Residue replacements in a nanobody against a WYL domain-containing protein

The target was a WYL domain-containing protein from Halalkalibacter, possibly one domain of it: MEQLLKNSIKEKRMLEMIYQAADGSLSQRIVRIKTFNELHVVAYCYERKGFRMFRLDRILSVQYVRGNREKQVY

The starting nanobody, numbered sequentially like the target, was: QVQLQESGGGLVQAGGSLRLSCTASGRTSSIRAMGWFRQAPGKEREFVATVFLFIDDTDYADSVKGRFTISRDNAKNTVYLQMNSLKPEDTAVYYCAADREGGDRYEPSWDYWGQGTQVTVSS

Structure prediction before any mutation:
Amino acid sequence: MEQLLKNSIKEKRMLEMIYQAADGSLSQRIVRIKTFNELHVVAYCYERKGFRMFRLDRILSVQYVRGNREKQVY
Amino acid sequence: QVQLQESGGGLVQAGGSLRLSCTASGRTSSIRAMGWFRQAPGKEREFVATVFLFIDDTDYADSVKGRFTISRDNAKNTVYLQMNSLKPEDTAVYYCAADREGGDRYEPSWDYWGQGTQVTVSS
Repeated sequence: MEQLLKNSIKEKRMLEMIYQAADGSLSQRIVRIKTFNELHVVAYCYERKGFRMFRLDRILSVQYVRGNREKQVY
Repeated sequence: QVQLQESGGGLVQAGGSLRLSCTASGRTSSIRAMGWFRQAPGKEREFVATVFLFIDDTDYADSVKGRFTISRDNAKNTVYLQMNSLKPEDTAVYYCAADREGGDRYEPSWDYWGQGTQVTVSS
């Protein structure tokens, strides 16, 4: 996961994230990673149009968004 | 349980500055973000700024970016909002908020709220 996060910041690419909240509920989000450390990630959430912090241990999956849809968000 | 107490509001001339403070008490170890929202008369409460704890990063509404700075004193469980170059449009009740999740600009997602402090900017 760390290497994907580093590469996504460097290349300014969007990720699709599956995140588990404290109450166990799951969410799917389109994000752009701003920064991270060993325990936390700060990312821009496109739907909410703002930054949020995520716990790394609650990120169930991340993967790159397909390129066509990234360009449409710009 | 977490309680938030704001201070530092008041009346100020346009172009002036104020510094708001918010101190958290209670079970503060669960707090992951703290921030400020504001509500002008007749308007909905709107996002102003967030500081993300444990990673030392921030977010700002476009309308205040470059003029307002949020900061934290970890030792005192206190966050500050330095408001510079104030405009009459900044007149509002300012609310401190704290969140056990990662915070965001969506007001209903925040767990704890202060009672608010009035900021009035005259021309």

All structures and binding effects described here were predicted by computation, and none was measured.

The first step combined R32T, F54T and G102W in the nanobody. R32 had hydrogen-bonded to target H40 and lain against M53 and the like-charged R55; F54 had touched target H40, with a backbone hydrogen bond to N37; and G102 had bonded backbone to backbone with target M53. The variant was predicted to bind much more weakly, so the starting design remained the parent sequence. In a shifted pose, W102 met target Y19, R29, R52 and F54, but the backbone bond to M53 was gone. Tryptophan may have been too large for glycine's place.

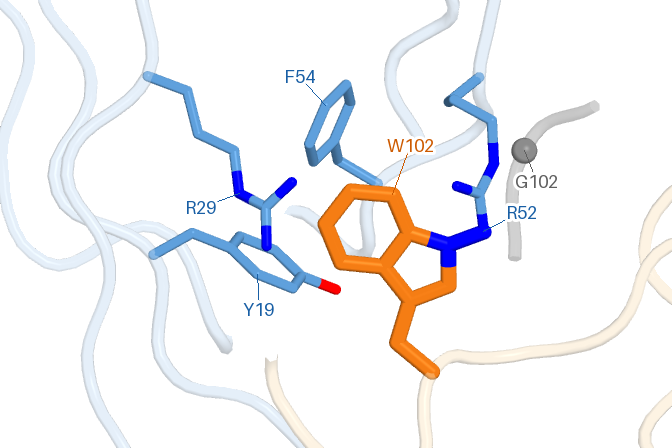
G102W near target Y19, R29, R52 and F54, with the old side chain gray, the new one orange and target residues blue. Throughout, dashed lines are the polar contacts of just the one model drawn; the text counts only contacts that most of the models share.

Next came F54Q, G102R and G103Q, replacing the ring beside target H40 and two CDR3 glycines, of which G103 had only grazed target F51, R52 and M53. Predicted binding was far worse, and no reliable pose emerged. Glycine permits tight turns and close backbone approaches, which long side chains may have prevented.

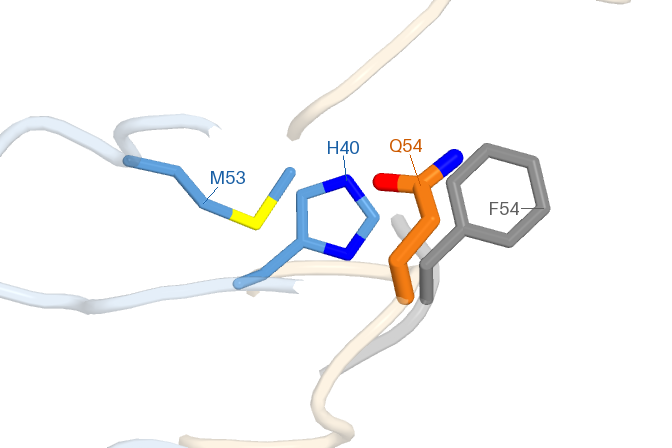
F54Q with target H40 and M53.

R32E, D57S and Y106Q followed. Nanobody R32 had sat near target R55, D57 had formed a salt bridge with target K34, and Y106 had rested against target R48. This design was predicted to bind more tightly and became the parent sequence. E32 touched target M53, S57 hydrogen-bonded to K34 and reached V42, and Q106 bonded to the backbone of R48. Relief of the repulsion from R55 plausibly helped, as might the new bonds.

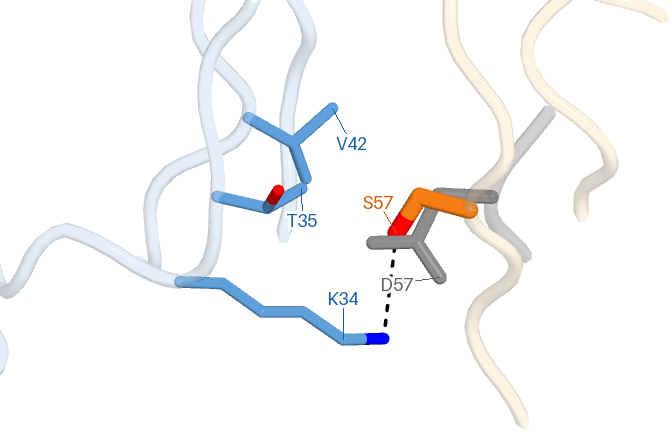
D57S with target K34, T35 and V42.

The fourth step made D59L, Q106E and S109R. Nanobody D59 had hydrogen-bonded to the backbone of target F51, Q106 to that of R48, and S109 had scarcely reached R48. The result was a much poorer predicted binder and was dropped. The pose moved, L59 and E106 made neither bond, and R109 bonded to the F51 backbone while lying close to target R52. Lost bonds and two neighboring positive charges were likely costs.

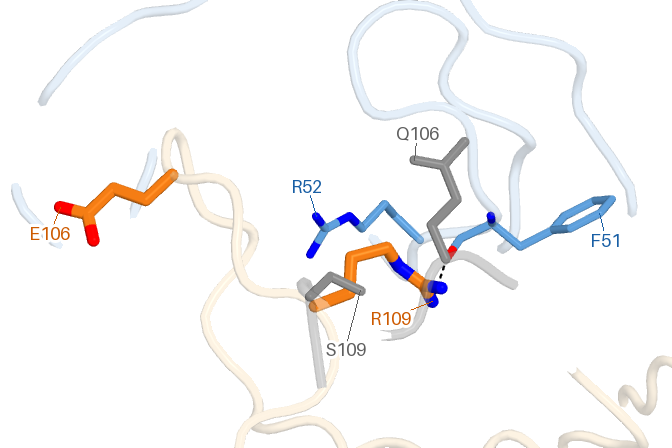
Q106E and S109R with target F51 and R52.

S57T, T58S and R105E altered the nanobody's two hydrogen-bond partners for target K34 and the arginine lying against target G50. The variant was predicted to bind far worse than the parent sequence. S58 kept its backbone bond, but T57 made no hydrogen bond to K34, and E105 reached target R29 in a shifted pose. Nanobody E101 lost its bonds with target A22 and the R52 backbone, suggesting that CDR3 had been unseated.

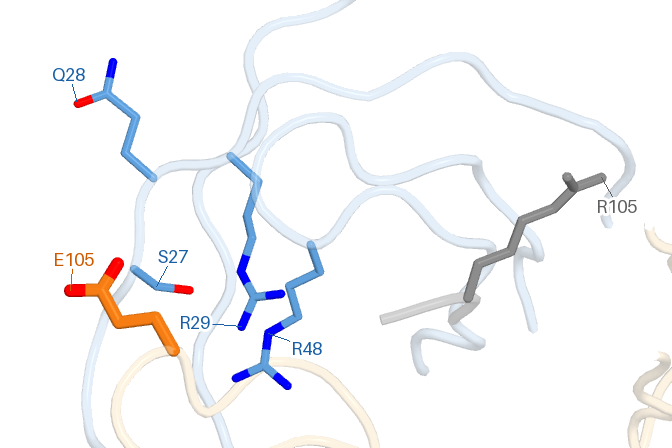
R105E with target S27, Q28, R29 and R48.

The next replacements were E32M, S57W and E101Y. Nanobody E32 had touched target M53, S57 had met K34 and V42, and E101 had formed salt bridges with target R52 and R58. Predicted binding became much weaker, with no dependable model of the complex. Tyrosine could not have replaced glutamate's charge, and tryptophan may have crowded the serine's site.

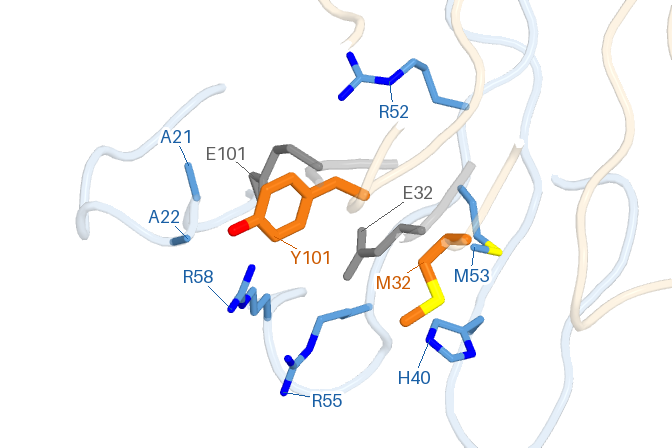
E101Y and E32M with target A21, A22, H40, R52, M53, R55 and R58.

R100L, P108D and S109A changed CDR3 residues with no steady target contact beyond the faint approach of S109 to R48. The design was a better predicted binder, and all three replacements entered the parent sequence. D108 formed a salt bridge with target R48, while L100 and A109 added no contacts. The bridge was a likely contributor, though removing an arginine may also have suited this basic surface.

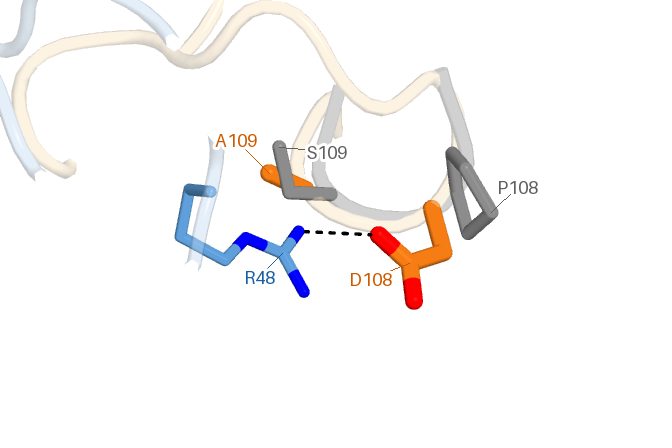
P108D and S109A with target R48.

The eighth step brought together F54S, D59T and Q106R. Nanobody F54 had by then lain against both target H40 and M53, while D59 and Q106 had bonded to the target's backbone. The variant was predicted to bind much worse and could not be placed with confidence. Serine offered little of the ring's nonpolar surface, and an arginine might have been repelled by target R48.

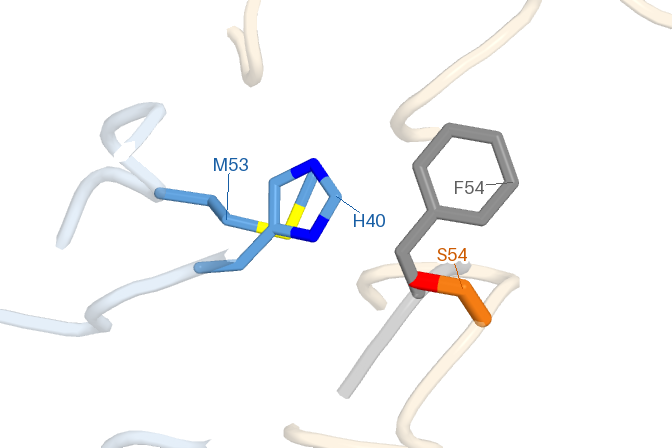
F54S with target H40 and M53.

M34V and D99S replaced two nanobody residues that had made no lasting contact with the target. The design was predicted to bind more tightly and was carried forward as the parent sequence. Neither new residue engaged the target, and nanobody E101 even lost its salt bridge with target R52. The contacts did not explain the gain, although an indirect effect on loop shape was possible.

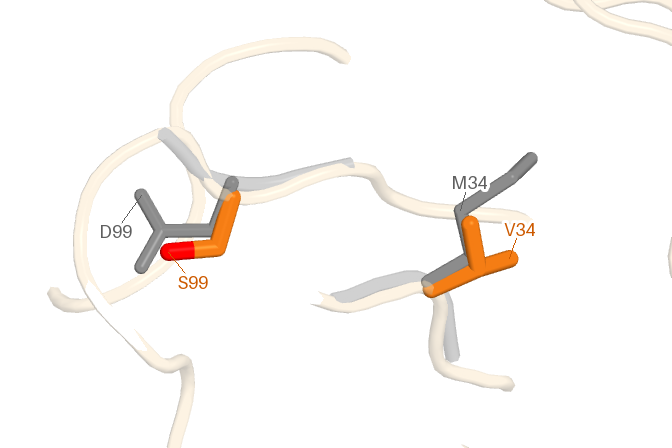
M34V and D99S in the nanobody.

D59N and G103S were then applied to the aspartate bonded to target F51 and the glycine skimming F51, R52 and M53. This pair gave a far poorer predicted binder, without a trustworthy pose. Asparagine keeps aspartate's size but not its charge, and serine restricts a backbone more than glycine does, so either small change could have mattered.

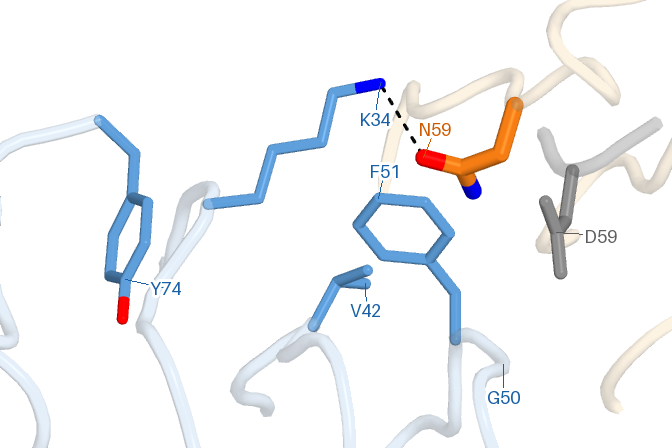
D59N with target K34, V42, G50, F51 and Y74.

D59L, E101F and G103W involved the same two positions and the glutamate paired with target R58. The variant was predicted to bind far more weakly, and its placement was uncertain. Hydrophobic side chains probably could not stand in for the two carboxylates, and the glycine's site may have lacked room for tryptophan.

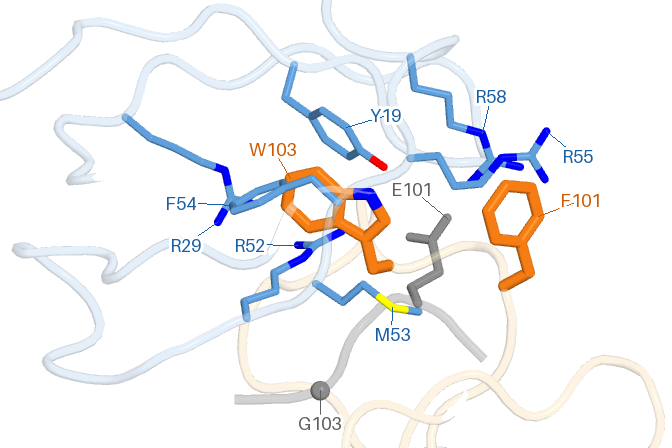
G103W and E101F with target Y19, R29, R52, M53, F54, R55 and R58.

The twelfth step made L100K, Q106Y and D108P. Nanobody L100 had stayed clear of the target, whereas Q106 and D108 had held target R48 by a hydrogen bond and a salt bridge. The design was predicted to bind worse, so the parent sequence stood. Y106 still touched R48, but both polar links disappeared and nanobody D104 no longer lay against it. The looser hold on R48 apparently outweighed the return of the bridge from nanobody E101 to target R52.

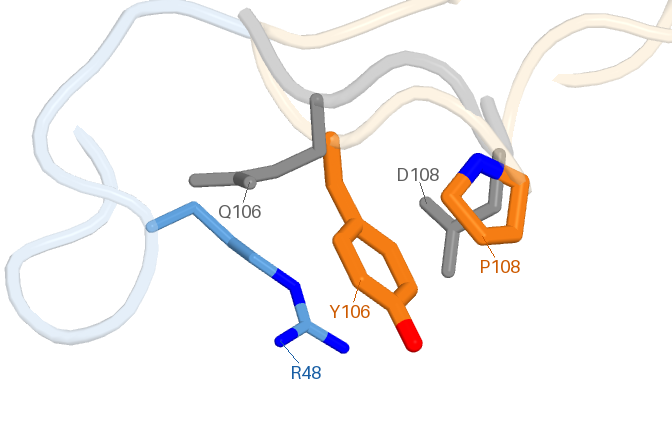
Q106Y and D108P with target R48.

F54V, G102N and R105Y replaced the ring against target H40 and M53, the glycine bonded to M53, and the arginine beside target G50. A much poorer predicted binder resulted, with no settled pose. As in earlier steps, losing the ring or the glycine may have been responsible, but the effects could not be separated.

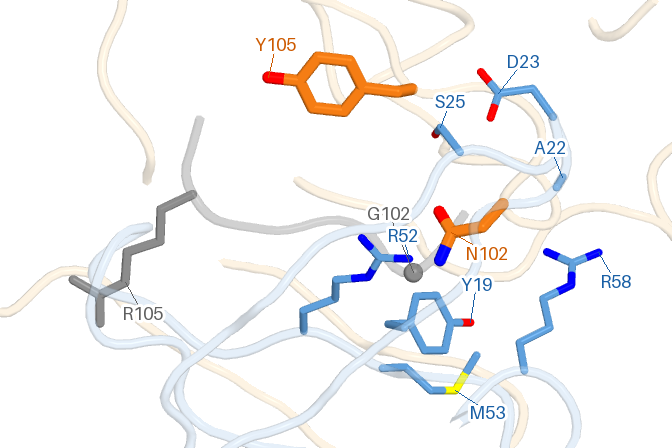
G102N and R105Y with target Y19, A22, D23, S25, R52, M53 and R58.

E32R, S57D and D108P restored three starting residues at sites that had contacted target M53, K34 and V42, and R48, respectively. The variant was predicted to bind much more weakly than the parent sequence. R32 again sat near target R55, and the bridge from position 108 vanished. D57 regained its salt bridge with K34 but lost contact with V42. That bridge evidently did not offset the combined costs, which probably included the renewed repulsion.

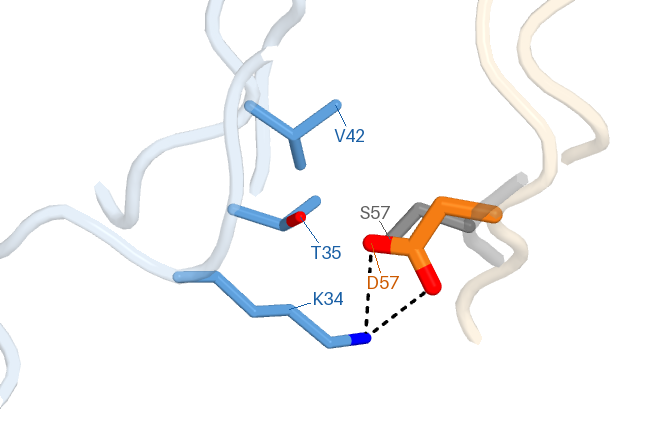
S57D with target K34, T35 and V42.

D59N, E101D and D104P changed three acidic nanobody residues, which had engaged target F51, R58 and R48 in that order. Predicted binding was far worse, and no credible pose was found. Two negative charges were removed, and the shorter aspartate at 101 may have fallen short of R58.

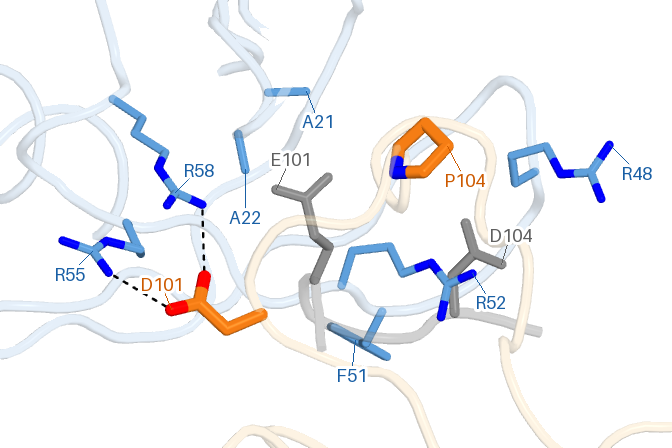
E101D and D104P with target A21, A22, R48, F51, R52, R55 and R58.

F52Y, S57P and D59N all lay in CDR2. Nanobody F52 had nestled among target V42, F51, R52 and M53, with S57 bonded to K34 and D59 to F51. The design was predicted to bind much worse, and its position on the target was unresolved. A hydroxyl may have suited the largely nonpolar site poorly, and proline could have distorted the loop, though D59N had also appeared in other weakened variants.

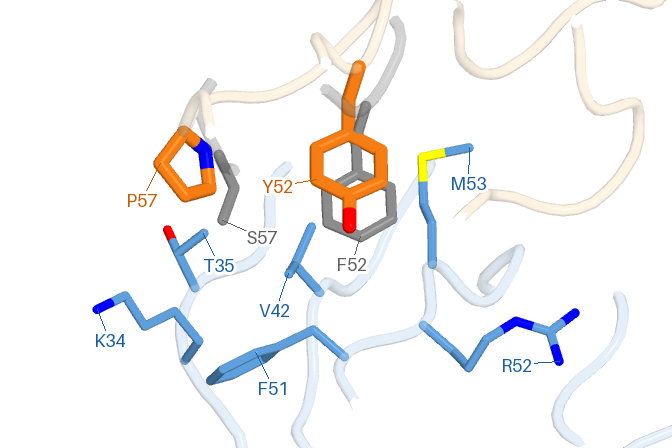
F52Y and S57P with target K34, T35, V42, F51, R52 and M53.

I55K, G102Y and D108G came next. Nanobody I55 had fitted against target T35, F36, N37, H40, V42 and M53, while G102 had bonded to M53 and D108 to R48. The variant was a far poorer predicted binder and lacked a reliable pose. Placing a charge in isoleucine's enclosed site was probably costly, as the other two losses may have been.

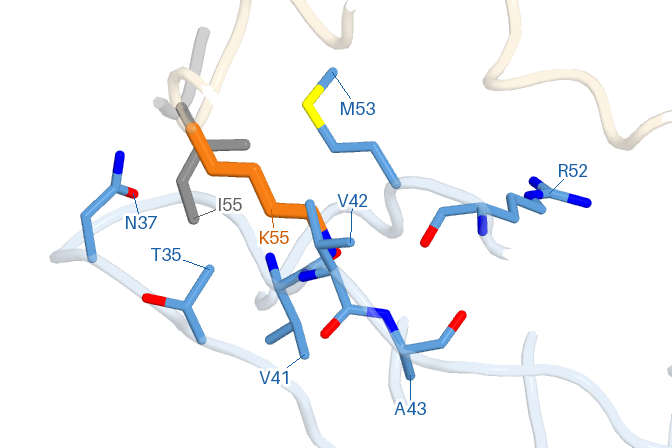
I55K with target T35, N37, V41, V42, A43, R52 and M53.

F52L, S57Y and G103K replaced the ring against target V42 and F51, the serine at K34, and the glycine near R52. This design was predicted to bind much more weakly, with no convincing arrangement of the complex. Leucine may have underfilled its site, while tyrosine and lysine added bulk where small residues had sat.

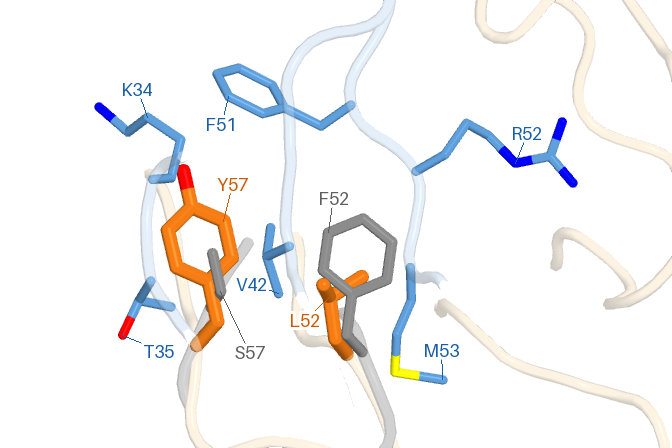
F52L and S57Y with target K34, T35, V42, F51, R52 and M53.

The best design came from the ninth step and carried R32E, M34V, D57S, D99S, R100L, Y106Q, P108D and S109A. It had a confidently modelled interface and was predicted to bind far more tightly than the start. Its sequence was: QVQLQESGGGLVQAGGSLRLSCTASGRTSSIEAVGWFRQAPGKEREFVATVFLFIDSTDYADSVKGRFTISRDNAKNTVYLQMNSLKPEDTAVYYCAASLEGGDRQEDAWDYWGQGTQVTVSS

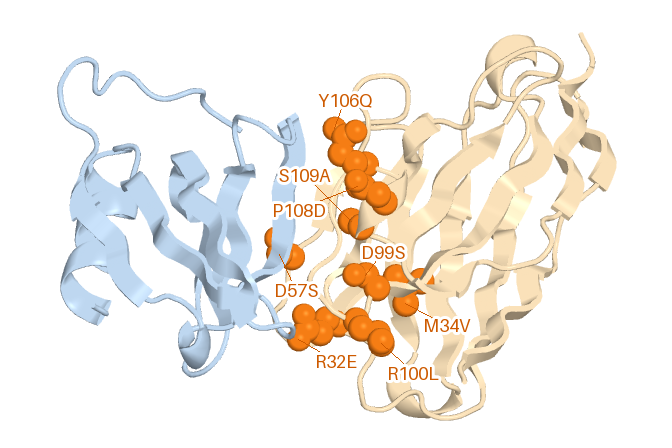
The final complex, with the target pale blue, the nanobody pale orange and side chains differing from the start as orange spheres.

Because every step combined replacements, preferences at single positions remained inferences. The predictions favored a hydrophobic core of nanobody F52, F54 and I55 over target H40, V42, F51 and M53, flanked by a small serine at 57 for target K34 and an aspartate at 59 for the F51 backbone. In CDR3 they favored glycines at 102 and 103, letting the loop approach target M53, glutamate at 101 for target R58, and D104, Q106 and D108 around target R48. They disfavored positive charge near the target's arginines, notably at nanobody positions 32 and 109, along with bulk at 57, 102 or 103 and loss of the core side chains or the acidic contacts at 59, 101 and 108.